Interviewer: How does a nanobody grip a patch that mixes greasy side chains with polar groups, spread over helices and loops? That is the problem at this site on cytochrome c from an unclassified Siphonobacter.

The target sequence, possibly one domain of the protein, is: MNIRFILVIGLFSSLPAAAQSKPPADVEKILQKYACLTCHQIDTRVVGPAYKEVARKKYKPEQIVALIHKPDPSHWPSYPPMSPMPQVPKEEALKVARWINSLTVSKK

The starting nanobody is: QVKLEESGGGSVQTGGSLRLTCAASGRTSSLLYMGWFRQAPGKEREFVSGIVLALGRTGYADSVKGRFTISRDNAKNTVDLQMNSLKPEDTAIYYCAAIARGGDDSSGDGYDYWGQGTQVTVSS

Backbone model:
Amino acid sequence: MNIRFILVIGLFSSLPAAAQSKPPADVEKILQKYACLTCHQIDTRVVGPAYKEVARKKYKPEQIVALIHKPDPSHWPSYPPMSPMPQVPKEEALKVARWINSLTVSKK
Amino acid sequence: QVKLEESGGGSVQTGGSLRLTCAASGRTSSLLYMGWFRQAPGKEREFVSGIVLALGRTGYADSVKGRFTISRDNAKNTVDLQMNSLKPEDTAIYYCAAIARGGDDSSGDGYDYWGQGTQVTVSS
Repeated sequence: MNIRFILVIGLFSSLPAAAQSKPPADVEKILQKYACLTCHQIDTRVVGPAYKEVARKKYKPEQIVALIHKPDPSHWPSYPPMSPMPQVPKEEALKVARWINSLTVSKK
Repeated sequence: QVKLEESGGGSVQTGGSLRLTCAASGRTSSLLYMGWFRQAPGKEREFVSGIVLALGRTGYADSVKGRFTISRDNAKNTVDLQMNSLKPEDTAIYYCAAIARGGDDSSGDGYDYWGQGTQVTVSS
């Protein structure tokens, strides 16, 4: 009795690019906790630059953390100066920074 | 949709004080940020100070830090600039400006509304 091994190669749908206009829940809580969205949105200018525009600057995550703590207005001369936010802990600021940088993943 | 009116300008000796007020009227519930710019003759308009209306977070140009104080009264839709220790280089037309949610940035400079300006003159 011959046993036929049927190898079923599942077709894996390509996952959609992780394009995200909506932050993960933990990042969203951080953005709300420090009222970041009062001045920033993902796609459009409000008071400060859109987060996609920040991502296009190609900052390292540690640079974004430093700029959250001590902003440099010369990076964004067409915008009001952001107030320093040293109260944001490094770990929470890093989560935000990594998420901001993910907004340009498709561009690598 | 929003109108900004400055008041409180005038002439003062070096070392004096003035208090500017910007009153917003119209669709003021959409306002997010209000601030002050100034323009001396022959110079470009420069940022002086601003305040995030919901949070009360303030910003100042380095040239005015410690001398000028911005404050808000959200119930009256006003923003004040207290200017102390005035110097001749503070002489300028002072403009109120505002950023609104859903505003019309017709000027292209990121501020949706501008006042007419008020003259501040500081004499030696």

Designer: Every structure here, and every gain, loss or tie, is computed rather than measured. Numbering runs sequentially along each chain, not by an antibody scheme. All replacements are in the binder, and each step is compared with the parent, the best design so far.

At the start, the binder's Tyr33 in CDR1 and Ile99 in CDR3 rest against target Val47 and Pro80, while its framework Phe47 meets target Pro81. CDR2 reaches the target's helical residues and the stretch around Ser83.

Interviewer: Might valine 52 to leucine, arginine 57 to tyrosine and serine 106 to proline be expected to weaken binding?

Designer: Yes, far poorer binding is expected. In the parent's CDR2, Val52 sits against target Cys39, and Arg57 hydrogen-bonds to the backbone of target Tyr34 while lying along Met85. Binder Ser106 has no lasting contact. The variant cannot be placed reliably, and the three replacements share the blame.

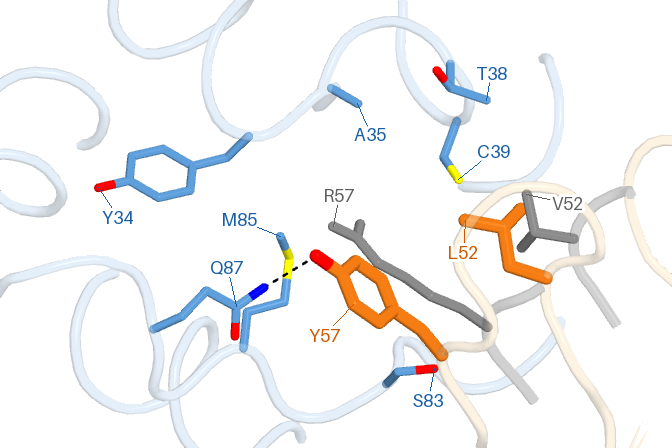
Arginine 57 to tyrosine and valine 52 to leucine near target Tyr34, Cys39 and Met85, with old side chains gray, new ones orange and target residues blue. Here and below, any dashes link polar atoms that lie close in one sampled model; some don't hold up in repeat predictions, and the text doesn't count them.

Interviewer: Can you help me understand how isoleucine 99 to phenylalanine affects recognition?

Designer: Predicted recognition suffers badly. Binder Ile99 fits against target Val47 and Pro80, but with phenylalanine no dependable binding arrangement emerges. Both are hydrophobic, so I infer that the broad, flat ring is the wrong shape.

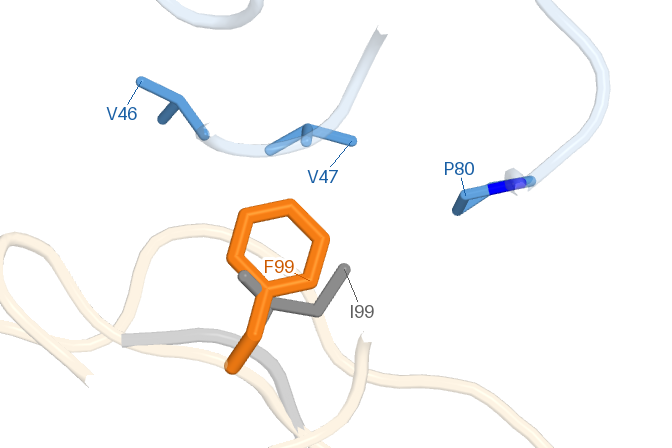
Isoleucine 99 to phenylalanine, laid onto the parent's pose, with target Val46, Val47 and Pro80.

Interviewer: Tighter or looser after tyrosine 33 to histidine?

Designer: Much looser, by prediction. The binder's tyrosine covers target Val47 and Pro80, whereas the histidine variant has no trustworthy position. A smaller, more polar ring probably covers that nonpolar surface poorly.

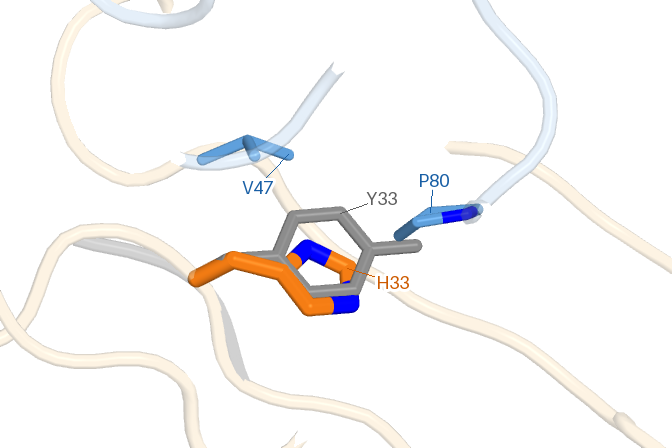
Tyrosine 33 to histidine, overlaid on the parent's pose, beside target Val47 and Pro80.

Interviewer: Might arginine 101 to leucine bind more poorly?

Designer: Yes, a large loss is predicted, and the placement becomes uncertain. Binder Arg101, in CDR3, has no persistent target contact in the parent, so the contacts don't explain this.

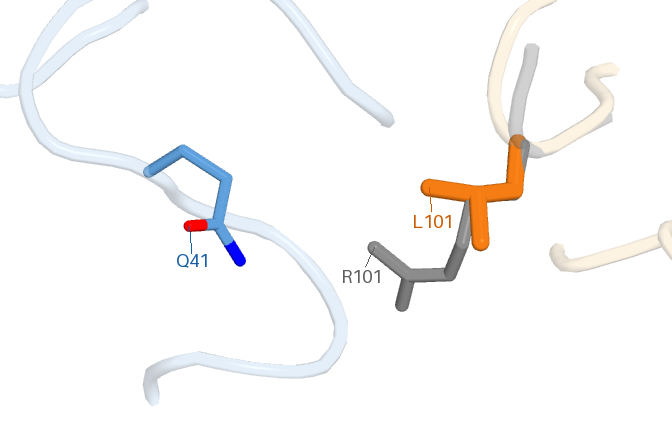
Arginine 101 to leucine, set onto the parent's pose, near target Gln41.

Interviewer: What happens to recognition with arginine 57 to lysine and threonine 58 to lysine?

Designer: It falls sharply in the prediction, leaving no credible complex. The parent bonds to the backbone of target Tyr34 through Arg57, and to target Ser83 through the backbone of Thr58. Lysine keeps arginine's charge but lacks its flat hydrogen-bonding group. That may matter, though either replacement could be responsible.

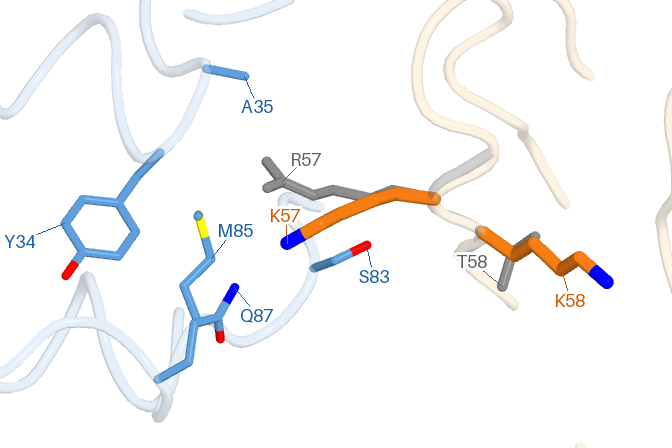
Arginine 57 to lysine and threonine 58 to lysine, laid onto the parent's pose, with target Tyr34, Ser83 and Met85.

Interviewer: Tighter or looser with glycine 108 to glutamate and tyrosine 111 to phenylalanine, both in CDR3?

Designer: Predicted to be tighter, so this becomes the parent. Binder Phe111 lies on target Pro80 as the tyrosine does, suggesting that this contact needs no hydroxyl. Position 108 has no regular contact before or after. Target Pro80 also gains the binder's Phe47 and loses its Ile99. Neither replacement can take sole credit.

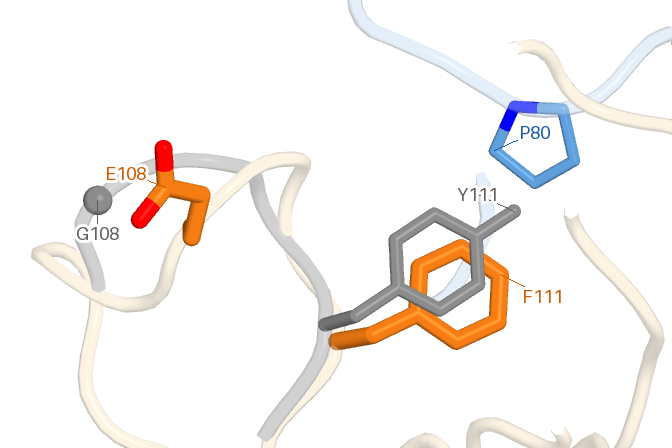
Tyrosine 111 to phenylalanine and glycine 108 to glutamate, with target Pro80.

Interviewer: Should we expect poorer binding from leucine 32 to proline, leucine 55 to phenylalanine and phenylalanine 111 to leucine?

Designer: Yes, far poorer in the model, with no settled placement. In the parent, Leu32 grazes target Val46, Leu55 nestles against target Ala35 and Thr38, and Phe111 covers target Pro80. Proline could distort CDR1, and the other replacements reshape existing contacts, but their effects can't be separated.

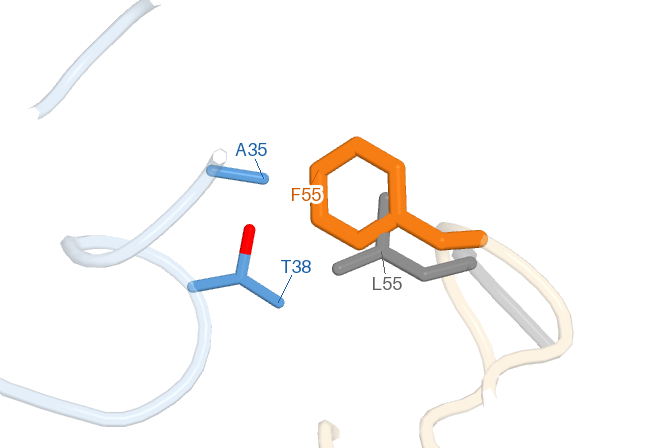
Leucine 55 to phenylalanine beside target Ala35 and Thr38.

Interviewer: How does recognition respond to tyrosine 33 to phenylalanine with leucine 55 to valine?

Designer: It is predicted to suffer greatly, and the binding arrangement is unresolved. The binder loses a hydroxyl from the ring over target Val47 and Pro80, and some reach toward target Ala35 and Thr38. Either trimming could loosen the fit.

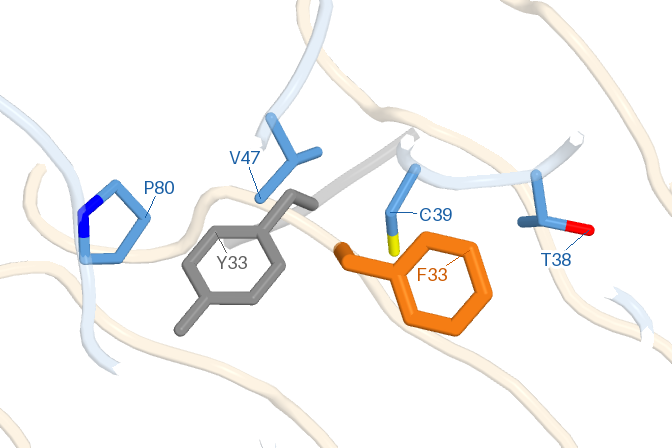
Tyrosine 33 to phenylalanine with target Thr38, Cys39, Val47 and Pro80.

Interviewer: Tighter or looser after tyrosine 33 to tryptophan, glycine 59 to serine and aspartate 105 to glutamine?

Designer: Tighter, as modelled, and all three carry forward. Binder Trp33 keeps target Val47 and Pro80, offering them a broader ring. Where glycine only brushes target Pro81, binder Ser59 hydrogen-bonds to the backbones of Pro81 and Ser83, and to the Ser83 side chain. Binder Gln105 skims target Thr44 and Arg45, where the aspartate has no steady contact.

Elsewhere, binder Arg57 meets target Ser83, the backbone of binder Glu108 bonds to target Ser78, and Ile99 displaces Phe47 among the binder's contacts with Pro80. The gain belongs to the set.

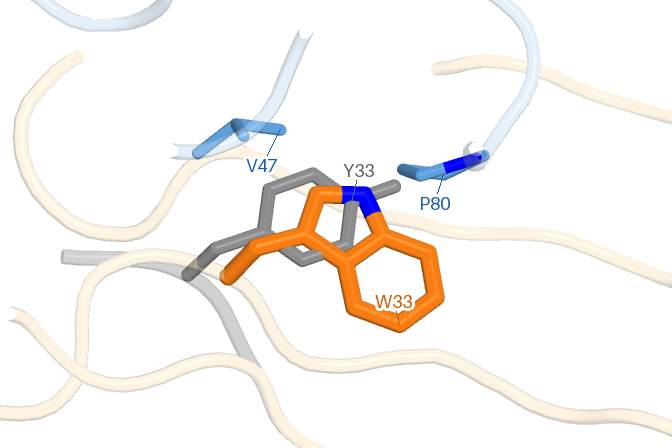
Tyrosine 33 to tryptophan beside target Val47 and Pro80.

Interviewer: Might leucine 32 to isoleucine weaken binding?

Designer: No, it should bind better in the prediction, and it becomes the parent. Both side chains touch target Val47, and the bond from binder Glu108 to target Ser78 disappears. Earlier branching may suit this spot, but the contacts alone don't account for the gain.

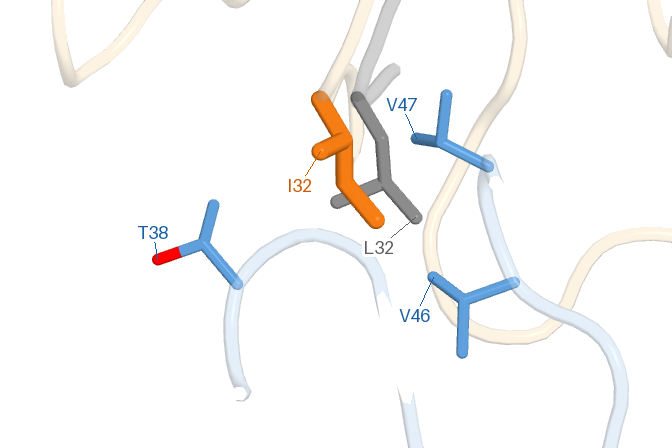
Leucine 32 to isoleucine with target Thr38, Val46 and Val47.

Interviewer: And what does leucine 55 to isoleucine do to recognition?

Designer: Predicted recognition suffers, so leucine stays. Either residue contacts target Ala35 and Thr38. I infer that leucine's shape fits this helical surface better, a difference that the identity of the neighbours doesn't reveal.

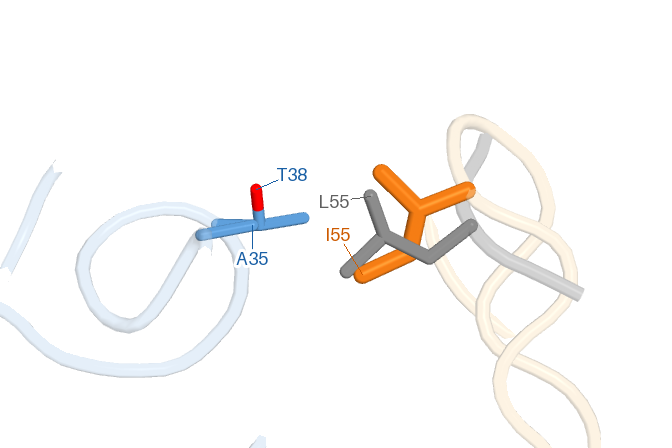
Leucine 55 to isoleucine against target Ala35 and Thr38.

Interviewer: Tighter or looser for serine 59 to phenylalanine?

Designer: The prediction is much looser, without a reliable complex. Binder Ser59 sits against target Pro81 and hydrogen-bonds to its backbone. Phenylalanine has no hydroxyl to offer, and is probably too bulky for a place that accommodates glycine or serine.

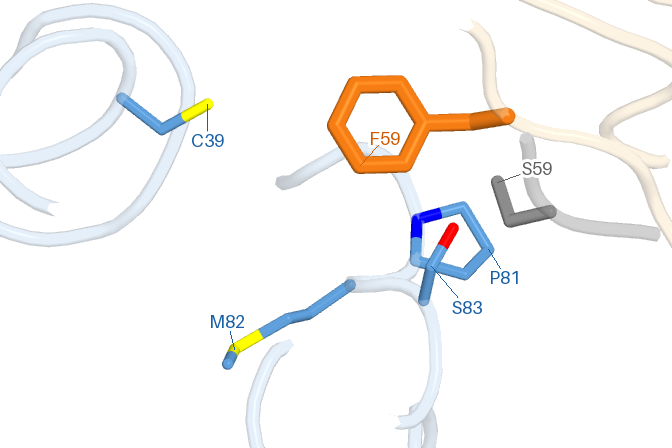
Serine 59 to phenylalanine near target Cys39, Pro81, Met82 and Ser83.

Interviewer: Would valine 52 to threonine be expected to bind more poorly?

Designer: Yes, far more poorly, and the model finds no convincing placement. Binder Val52 touches target Cys39. Threonine is nearly the same size but swaps a methyl for a hydroxyl, so this contact seems to favor a nonpolar group.

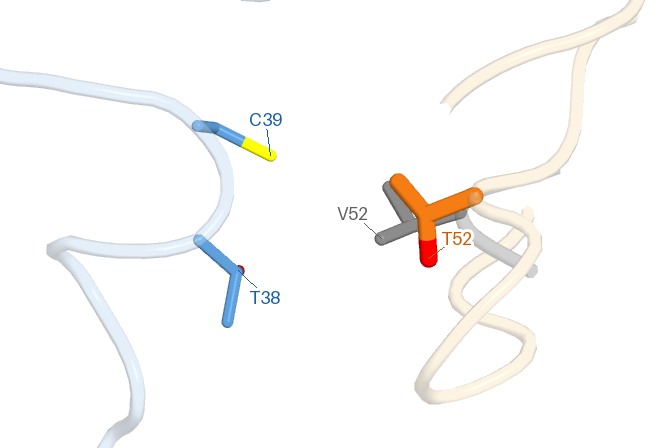
Valine 52 to threonine beside target Thr38 and Cys39.

Interviewer: Help me understand recognition after isoleucine 32 to serine and phenylalanine 111 to leucine.

Designer: A large decline is predicted. Binder Ser32 gives up isoleucine's contact with target Val47, instead touching Val46 and bonding to its backbone. Binder Leu111 still meets target Pro80, and binder Asp112 gains a salt bridge with target Arg45. However, the binder's Arg57 and Ser59 lose their bonds to the backbones of target Tyr34 and Pro81. The new polar contacts apparently don't compensate, though neither replacement is isolated.

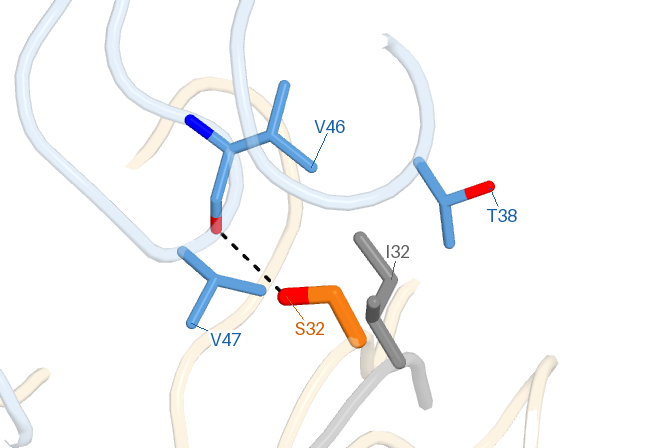
Isoleucine 32 to serine with target Thr38, Val46 and Val47.

Interviewer: Tighter or looser with glycine 110 to proline?

Designer: Computed binding is tighter, making this the parent. The glycine scarcely reaches target Arg45, while the proline rests on target Tyr79. The backbones of binder Asp104 and Ser107 now bond to target Arg45, and binder Gln105 settles against target Thr44. Proline restricts the backbone, so it plausibly holds CDR3 in a shape that suits this surface.

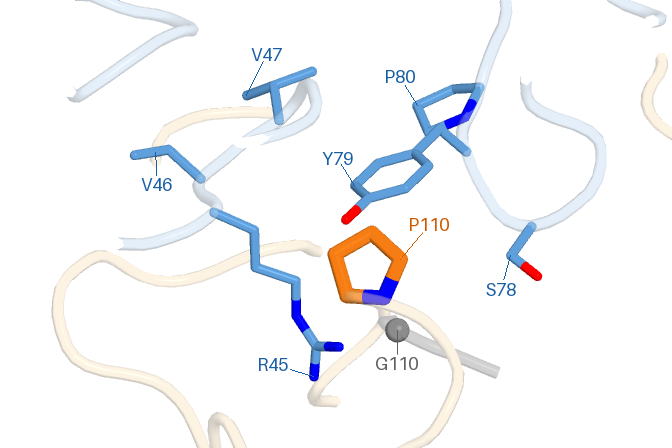
Glycine 110 to proline with target Arg45, Ser78, Tyr79 and Pro80.

Interviewer: Might threonine 58 to isoleucine bind more poorly?

Designer: No, predicted binding is similar, and the parent keeps threonine. The hydrogen bond to target Ser83 comes from the binder's backbone and survives, which probably explains the tolerance.

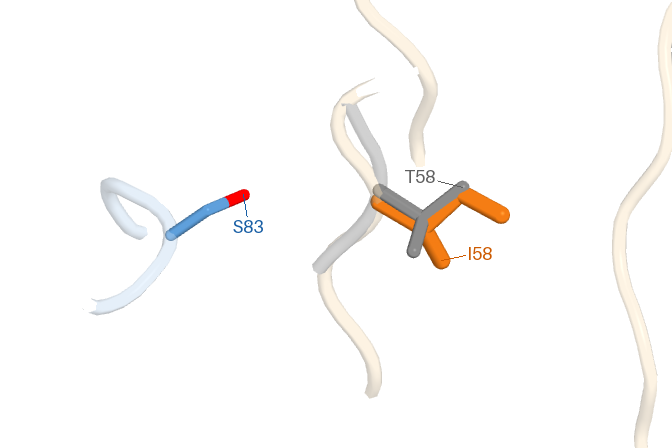
Threonine 58 to isoleucine beside target Ser83.

Interviewer: What is the effect on recognition of proline 110 to tyrosine?

Designer: It looks essentially the same in the prediction, so proline stays. Tyrosine keeps target Tyr79 and also reaches Arg45 and Ser78. The binder gains bonds from Ser59 to target Ser83 and from Gln105 to target Arg45, but its Asp109 lets go of Arg45 and Ser78. These shifts may cancel. Since tyrosine serves equally, proline's stiffness seems dispensable, and reaching target Tyr79 may be the shared advantage.

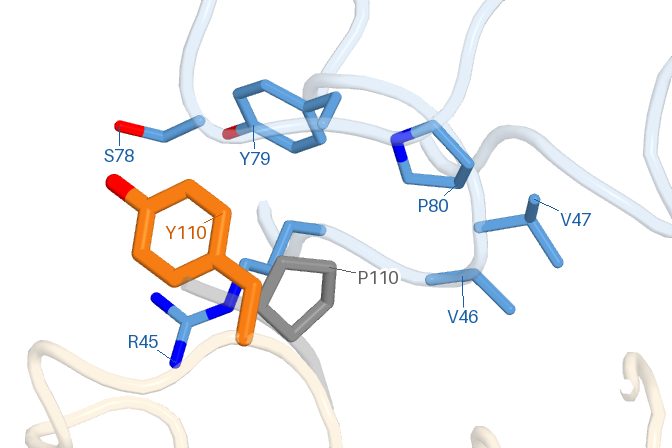
Proline 110 to tyrosine with target Arg45, Ser78 and Tyr79.

Interviewer: Tighter or looser after arginine 57 to histidine, arginine 101 to valine and aspartate 104 to arginine?

Designer: Looser, the prediction says. Binder His57 retains target Met85 but loses the bond to Tyr34. Binder Val101 lacks arginine's light touch on target Thr38 and Gln41, and position 104 loses its backbone bond to target Arg45. The binder's Gln105 and Ser107 also lose bonds to Arg45, and Gln105 shifts from Thr44 onto that arginine, while binder Ser106 gains a bond to it. Charge repulsion from binder Arg104 might contribute, but the causes are entangled.

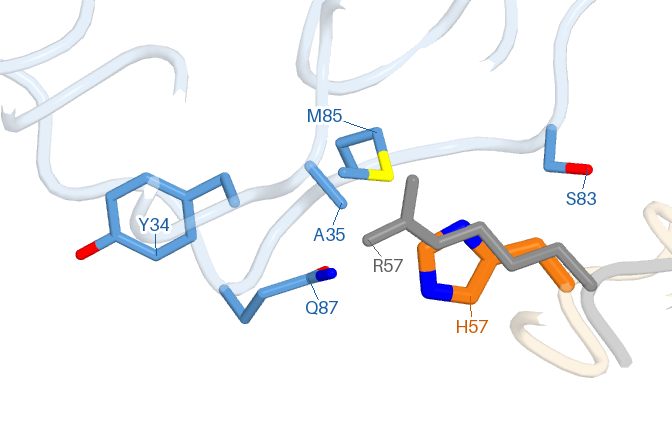
Arginine 57 to histidine with target Tyr34, Ser83 and Met85.

Interviewer: Might tryptophan 33 to tyrosine, leucine 55 to tyrosine and aspartate 104 to arginine weaken binding?

Designer: Yes, much poorer binding is expected, with no dependable placement. The binder has a smaller ring for target Val47 and Pro80, a bulkier group for target Ala35 and Thr38, and a positive charge where Asp104 approaches target Arg45. Any of these could contribute.

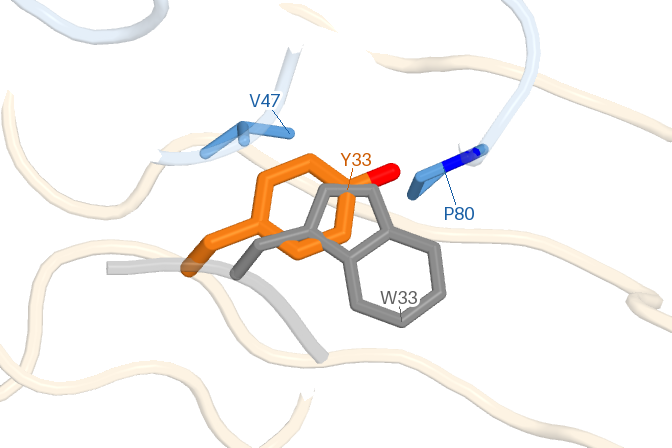
Tryptophan 33 to tyrosine beside target Val47 and Pro80.

Interviewer: Which design comes out best overall?

Designer: The parent formed by glycine 110 to proline. It also carries Ile32, Trp33, Ser59, Gln105, Glu108 and Phe111. It is predicted to bind far better than the start, and its interface is modelled with confidence.

Its sequence is: QVKLEESGGGSVQTGGSLRLTCAASGRTSSLIWMGWFRQAPGKEREFVSGIVLALGRTSYADSVKGRFTISRDNAKNTVDLQMNSLKPEDTAIYYCAAIARGGDQSSEDPFDYWGQGTQVTVSS

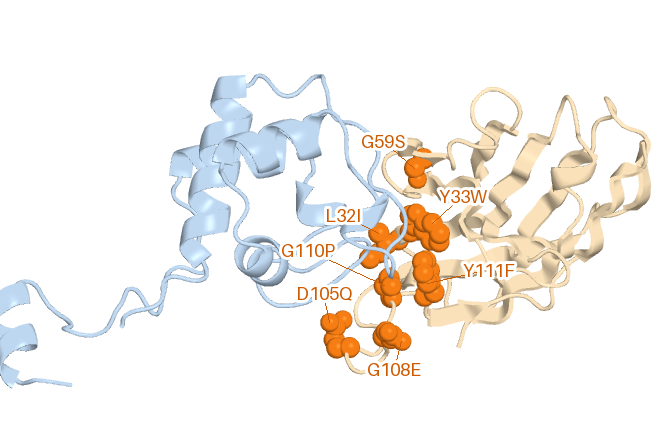
The whole final complex, with the target pale blue, the binder pale orange and side chains that differ from the start as orange spheres.

Interviewer: So what does this target want from a binder?

Designer: The predictions favor closely fitted nonpolar cover for target Val47, Pro80 and Pro81. The binder supplies it with a large aromatic at 33, isoleucines at 32 and 99, and phenylalanines at 47 and 111. Against the target's helical Ala35, Thr38 and Cys39, they favor binder Leu55 and Val52.

Around that core, they favor hydrogen bonds to the target backbone, from binder Arg57 to Tyr34 and from a small Ser59 to Pro81, although neither residue's advantage over every alternative is established. CDR3 does well with its backbone bonded to target Arg45 and with proline or tyrosine at 110 against target Tyr79. Binder position 58 accepts threonine or isoleucine.

The predictions argue against histidine at binder position 33, threonine at 52, isoleucine at 55, phenylalanine at 59 or 99, and leucine at 101. Arginine at 104 and leucine at 111 look doubtful too, but appear only alongside other replacements.